# A minibinder for a citrate/malate response regulator, residue by residue

Our target was the response regulator of citrate/malate metabolism from Lacticaseibacillus paracasei.

Target sequence: MTNILIVEDDPMVQFIHRNYLEKIGTFDTIYSSETIAEAKKLLSSRSIQLVLLDIRLKDGNGIDFLTDLRRTKQTVDVILITAANEVNIVNVDVS

Starting binder: MERLRVRGVIEIYAIFPDGRVVPIRQDVYLDEDEEITIEEYVERYERLLDAAIREWLEARRRR

Predicted starting complex, target first:
Amino acid sequence: MTNILIVEDDPMVQFIHRNYLEKIGTFDTIYSSETIAEAKKLLSSRSIQLVLLDIRLKDGNGIDFLTDLRRTKQTVDVILITAANEVNIVNVDVS
Amino acid sequence: MERLRVRGVIEIYAIFPDGRVVPIRQDVYLDEDEEITIEEYVERYERLLDAAIREWLEARRRR
């Protein structure tokens, strides 16, 4: 059994992650959280083997969350995604 | 047609319970003025994620 948790507050990124993970079919259950608090709750109540973690979250820093996981001896694997970029939508000019 | 202006880099790391940090893939979107479609951005992002997941699965099997 292999379950994954997506920790990401950006809806576009959440959709990208979930859509891809569903397409490859590798994971039995795909959990999602938009906050660190929600992620901690899921980790304490569900069997999760991999966390897909964004560094920048509205309710905290993903690095701090990862540090807490390791301090409490959580054995979950983490894929950390750092996006040091700006993405702006540029609409097509219609006039 | 919607287009995205992408600046910077996307980096993905696998971080294991034993403290090991393994860089799986670094994205090279370093052109501050690059404009791509949403579909192109999603495709590039999915390739990075796919590489990260495949590396994690491989590393997990070796444990």
């Amino acid at each position: 059994m292999t379950n994954i948790l997506i920790v990401e507050d950006d809806p576009m990124v959440q959709f990208i992650h979930r859509n891809y993970l569903e397409k490859i079919g590798t994971f039995d259950t795909i959990y999602s959280s938009e906050t660190i608090a929600e992620a901690k709750k899921l980790l304490s109540s569900r069997s999760i083997q991999l966390v897909l973690l964004d560094i920048r979250l509205k309710d905290g820093n993903g690095i701090d969350f990862l540090t807490d996981l390791r301090r409490t001896k959580q054995t979950v694997d983490v894929i950390l995604i750092t996006a040091a970029n700006e993405v702006n939508i540029v609409n097509v000019d219609v006039s | 047609m919607e287009r995205l202006r992408v600046r910077g880099v996307i980096e993905i790391y696998a971080i294991f319970p034993d403290g090991r940090v393994v860089p799986i893939r670094q994205d090279v979107y370093l052109d501050e003025d690059e404009e791509i479609t949403i579909e192109e951005y999603v495709e590039r992002y999915e390739r990075l994620l796919d590489a990260a997941i495949r590396e994690w699965l491989e590393a997990r099997r070796r444990r």

All the structures and binding outcomes here were estimated by computation, and none was measured.

## The helix and the strand

W56H: predicted binding deteriorated versus the starting binder, which remained the parent sequence. On the binder's helix, W56 had packed against target T2, F27, L50 and D77 and hydrogen bonded to D77. With histidine, the complex could not be modelled reliably. We can only infer that the smaller, more polar ring was a poor replacement for tryptophan's broad surface.

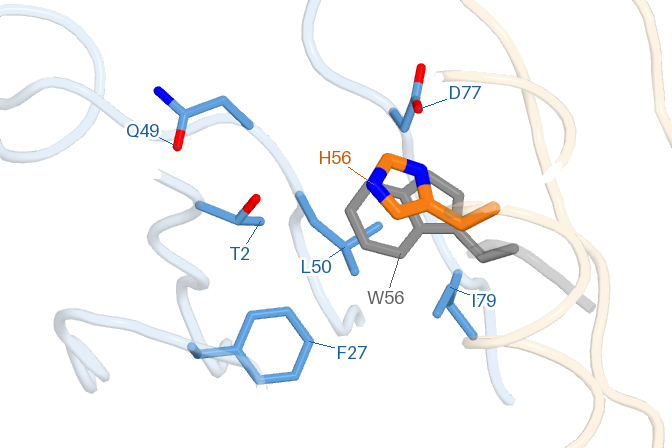
W56H, with the old side chain gray, the new one orange, and target residues including T2, F27, L50 and D77 blue. Here and below, any dashes link polar atoms that lie close in one sampled model; the text follows the consensus of the predictions, so the two can differ.

In silico, A14V raised affinity for the target, and this mutant became the parent sequence. Alanine, on the binder's strand, had only grazed target V78, whereas valine packed against I79. Valine suits strands and offers more hydrophobic surface, and either property may have helped. Nearby, target R70 gained packing from binder P17 and lost its hydrogen bond to the backbone of binder I15.

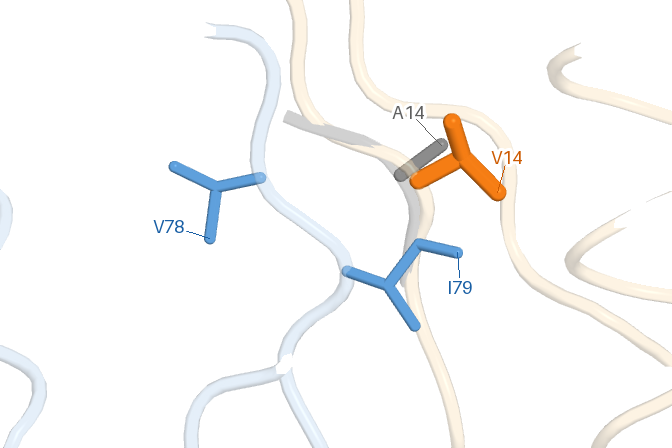
A14V beside target V78 and I79.

## The N-terminal loop and other contacts

In this model, R7M appeared to leave the binder no better or worse at binding, so arginine stayed. In the binder's loop, R7 had shared a backbone hydrogen bond with target E86, while methionine merely brushed N85 through N88. The bond between binder I15 and target R70 returned, with no evident net benefit.

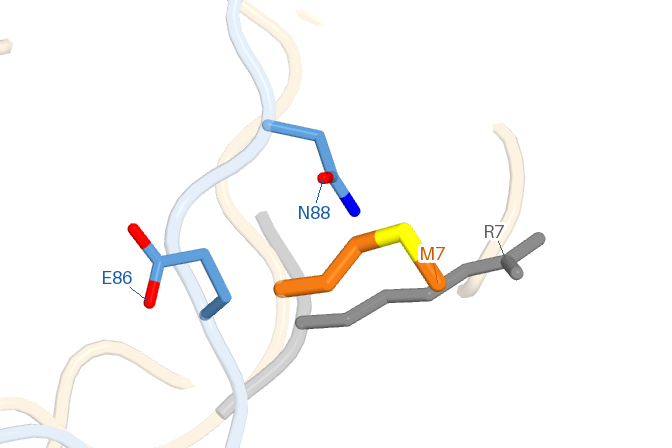
R7M near target E86 and N88.

Next door, G8L: predicted binding held steady, and the parent sequence stood. Leucine, like glycine, hardly reached target A84 and N85, so its bulk apparently found little to bury. Elsewhere, binder Y13 gained packing with target L80, binder I53 met target I24, and the bond to target R70 reappeared, all without changing the outcome.

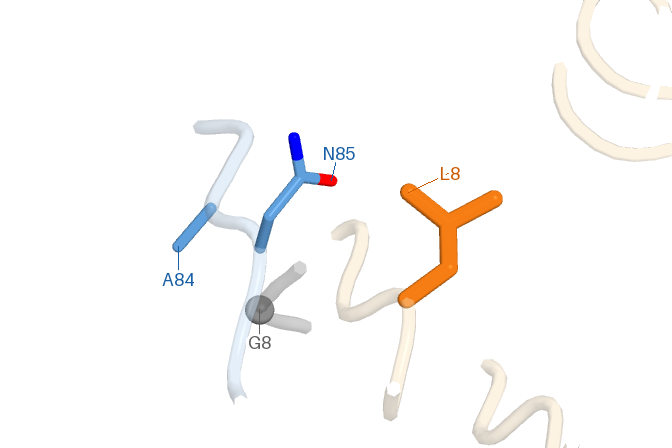
G8L near target A84 and N85, with the old binder laid onto the new pose.

On the strand, I12V was not expected to alter affinity, and it was set aside. The shorter valine still rested on target I81, as isoleucine had, which may explain the tolerance. Binder I53 also picked up contacts with target Y20 and I24.

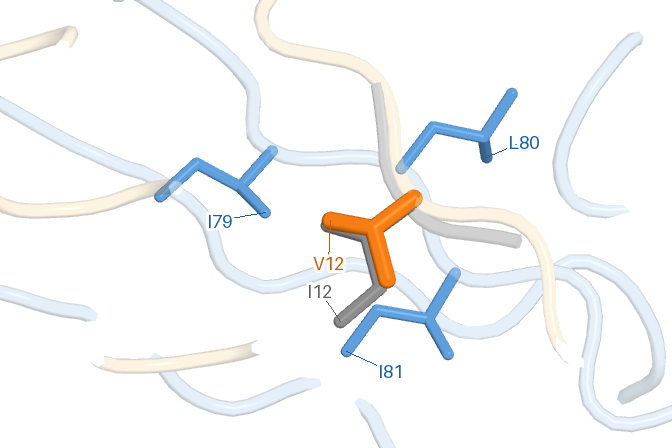
I12V beside target I79, L80 and I81.

On the helix, L57N appeared to make the modelled binder neither better nor worse, and leucine was retained. Leucine had leaned on target T26, but asparagine found no lasting partner, and binder R60 lost its hydrogen bond to target T2. That suggested neither contact contributed much, although the returning bond from binder I15 to target R70 could have compensated.

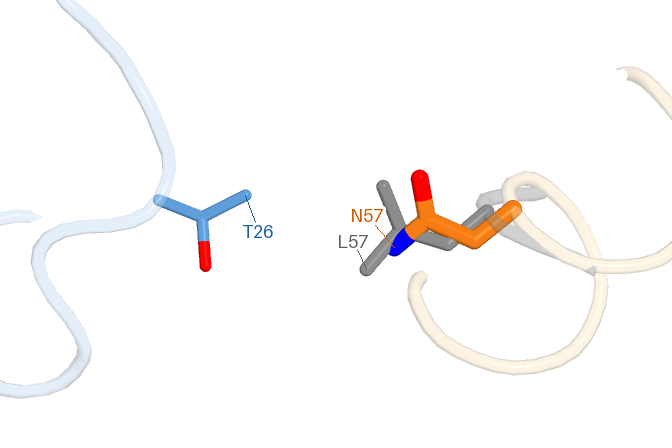
L57N beside target T26.

M1A: computed binding stayed level with the parent sequence, which was kept. At the binder's very tip, methionine had only skimmed target V92, and alanine made no consistent contact. There was probably little to lose.

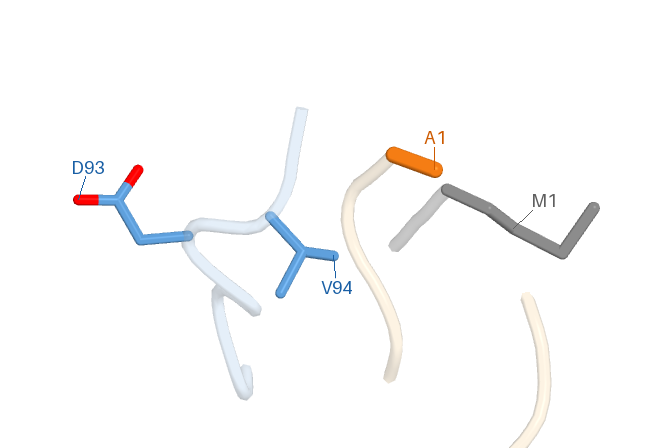
M1A near target D93 and V94.

## Along the strand and its adjoining loop

In silico, I12M increased affinity, and it joined A14V in the parent sequence. Where isoleucine had packed on target I81, methionine lay against both I79 and I81. Recall that valine here had kept just the I81 contact and made no difference. The likely lesson was reach: a longer, flexible side chain could span neighbouring hydrophobic residues on one face of the target's strand.

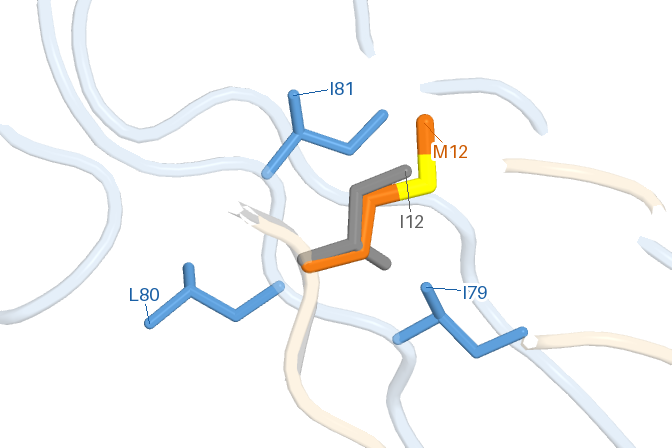
I12M beside target I79, L80 and I81.

In this model, the L4G mutant seemed to bind about as well as the parent sequence, and it was not taken forward. Glycine gave up leucine's packing on target V87 and I89. Binder R3 and R5 also lost their backbone hydrogen bonds to target V90 and N88, and binder Y13 its packing on target T82. So much was shed to so little effect that this end of the loop probably contributed little.

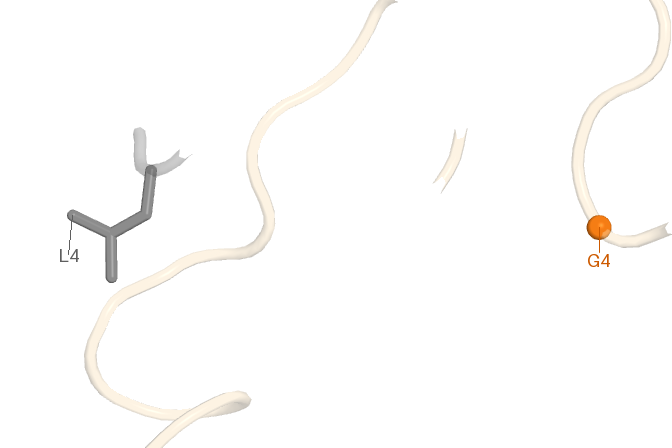
L4G, with the old binder laid onto the new pose and no target residue close enough to draw.

I15V: predicted binding was essentially unchanged, so isoleucine stayed. On the binder's strand, valine preserved the packing on target L66 and the backbone pairing with V78. It lost touch with target L80, while its backbone bonded to R70, perhaps an even exchange.

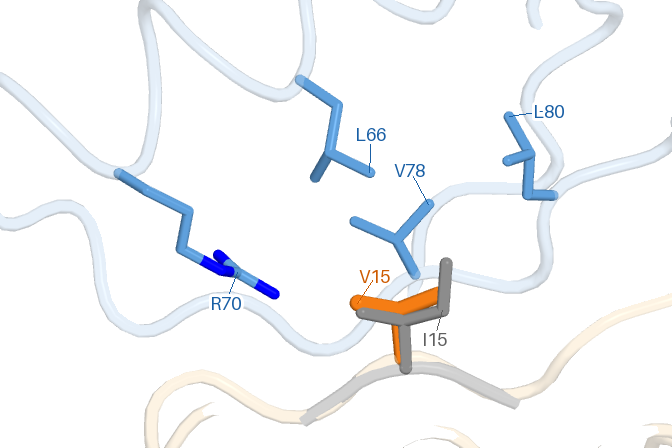
I15V among target L66, R70, V78 and L80.

E11R was computed to raise affinity, and it entered the parent sequence. Both residues paired with target T82 backbone to backbone, and the mutant actually lost a further hydrogen bond to T82. The substitution reversed a charge on the binder's strand, so longer-range electrostatics might have mattered, but the contacts did not explain the gain.

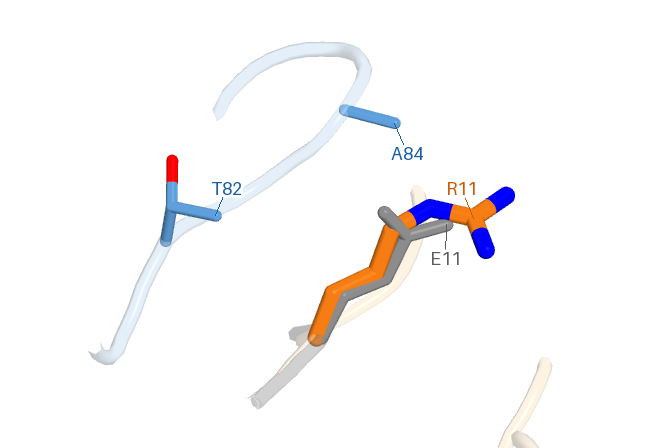
E11R beside target T82 and A84.

Together, L4V and R7E appeared to leave modelled binding where it was, and neither was kept. Binder L4 had packed on target I89, and binder R7 had lightly touched target N85, E86 and N88. Neither replacement held a contact, again suggesting a forgiving loop.

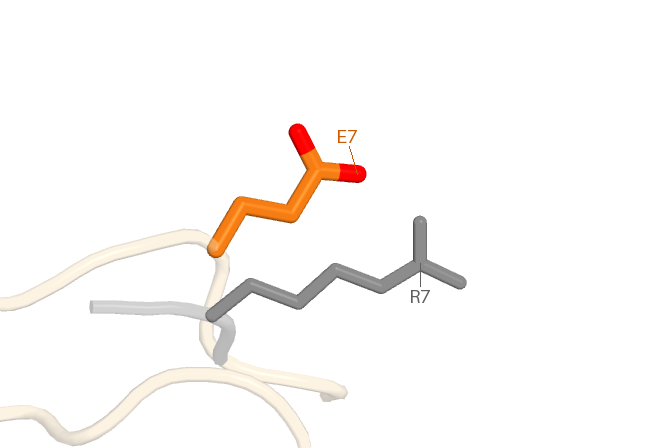
R7E, with the old binder laid onto the new pose and no target residue near enough to show.

## Across the helix, loop and strand

Y41F with R60I: predicted binding improved, and both helix substitutions passed into the parent sequence. Phenylalanine packed on target M12 and I16 just as tyrosine had, and losing the hydroxyl may have suited those nonpolar partners. Isoleucine gave up arginine's hydrogen bond to target T2 and only grazed D77. The contacts offered no clear explanation, and because the substitutions came together, we cannot credit either alone.

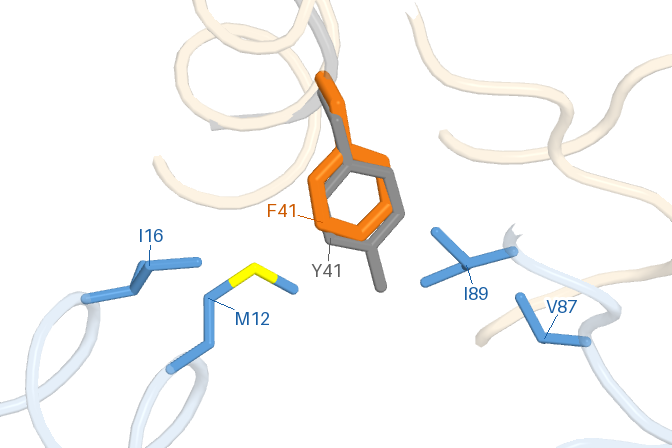
Y41F among target M12, I16, V87 and I89.

In silico, L4V on its own did not shift affinity, and leucine remained. Its packing on target I89 gave way to glancing contacts with V87, N88 and I89, while the backbone of binder I15 regained its bond to target R70. As with glycine, shortening this loop side chain seemed to cost little.

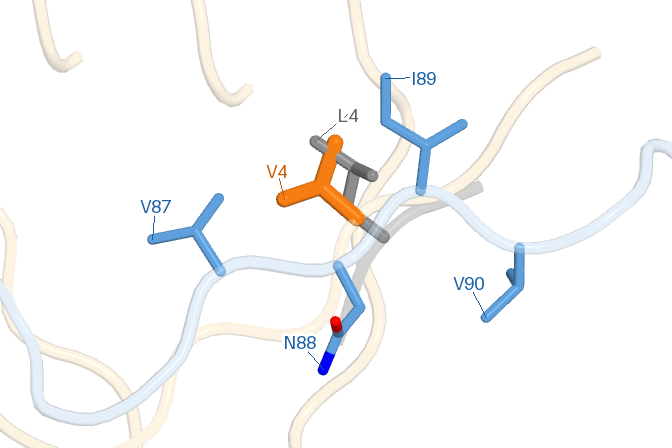
L4V near target V87, N88, I89 and V90.

In this model, I15N with I60V seemed neither to help nor to hurt binding, so the parent sequence stood. On the strand, asparagine kept the contact with target L66 and the backbone pairing with V78. It traded packing on target L80 for V78, and hydrogen bonded to R70 through both backbone and side chain. On the helix, valine was as marginal against target D77 as isoleucine had been.

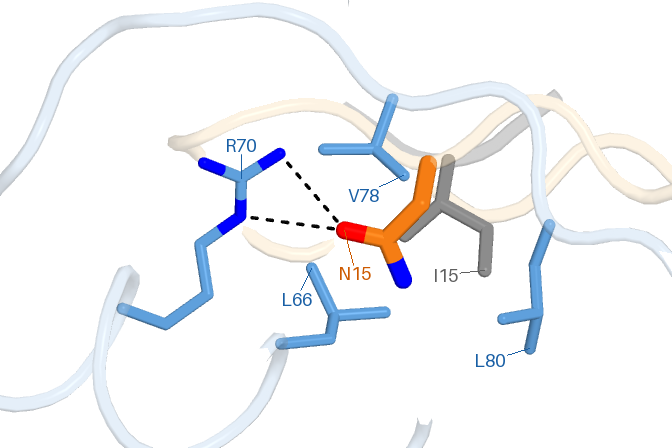
I15N in the double mutant, among target L66, R70, V78 and L80.

I15N alone: predicted binding again matched the parent sequence, and the substitution was not adopted. Asparagine made the same contacts as in the double mutant, so polar bonds to target R70 may have offset the lost packing on L80. Notice that isoleucine, valine and asparagine all preserved the backbone pairing with target V78, which perhaps mattered more than the side chain.

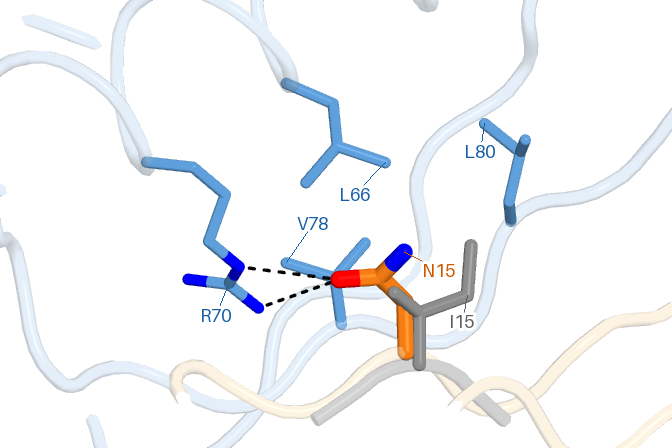
I15N alone, among target L66, R70, V78 and L80.

## The interface as a whole

The best design carried E11R, I12M, A14V, Y41F and R60I. It was predicted to bind far better than the starting binder, and its interface was modelled with confidence.

Final binder: MERLRVRGVIRMYVIFPDGRVVPIRQDVYLDEDEEITIEEFVERYERLLDAAIREWLEAIRRR

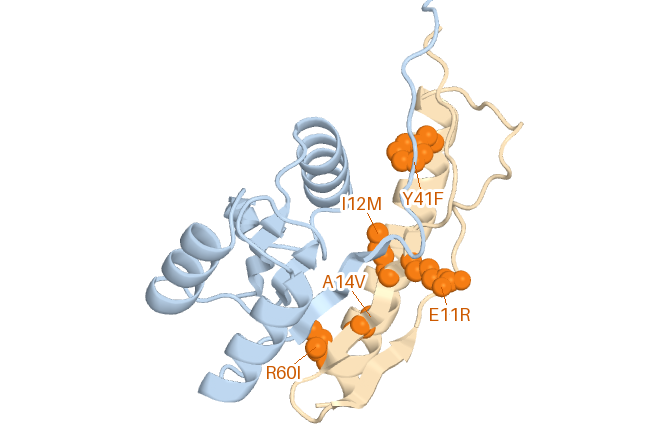
The final complex, with the target pale blue, the binder pale orange, and side chains that differ from the start as orange spheres.

So what did this target want? First, the predictions favored backbone pairing, from binder V9, R11, Y13 and I15 to target A84, T82, L80 and V78. Along that strand they preferred hydrophobic side chains reaching target I79, namely methionine at binder position 12 and valine at 14. Arginine was preferred to glutamate at 11 for unclear reasons, while 15 accepted polar or nonpolar residues.

Second, they favored a helix with an aromatic and aliphatic face. Binder F41, V42 and Y45 covered target I16, and binder L49, A52 and I53 met target L52, I79 and F27, respectively. Binder E46 and R63 formed salt bridges with target K23 and D77, and binder D50 hydrogen bonded to target Y20. Most of these positions were never varied, and binder F41 and I60 were favored only as a pair.

Finally, the predictions gave little reason to work on binder loop positions 1, 4, 7 and 8, or to chase hydrogen bonds to target R70. They favored keeping the large tryptophan at binder position 56, against target F27, L50 and D77, and avoiding histidine there.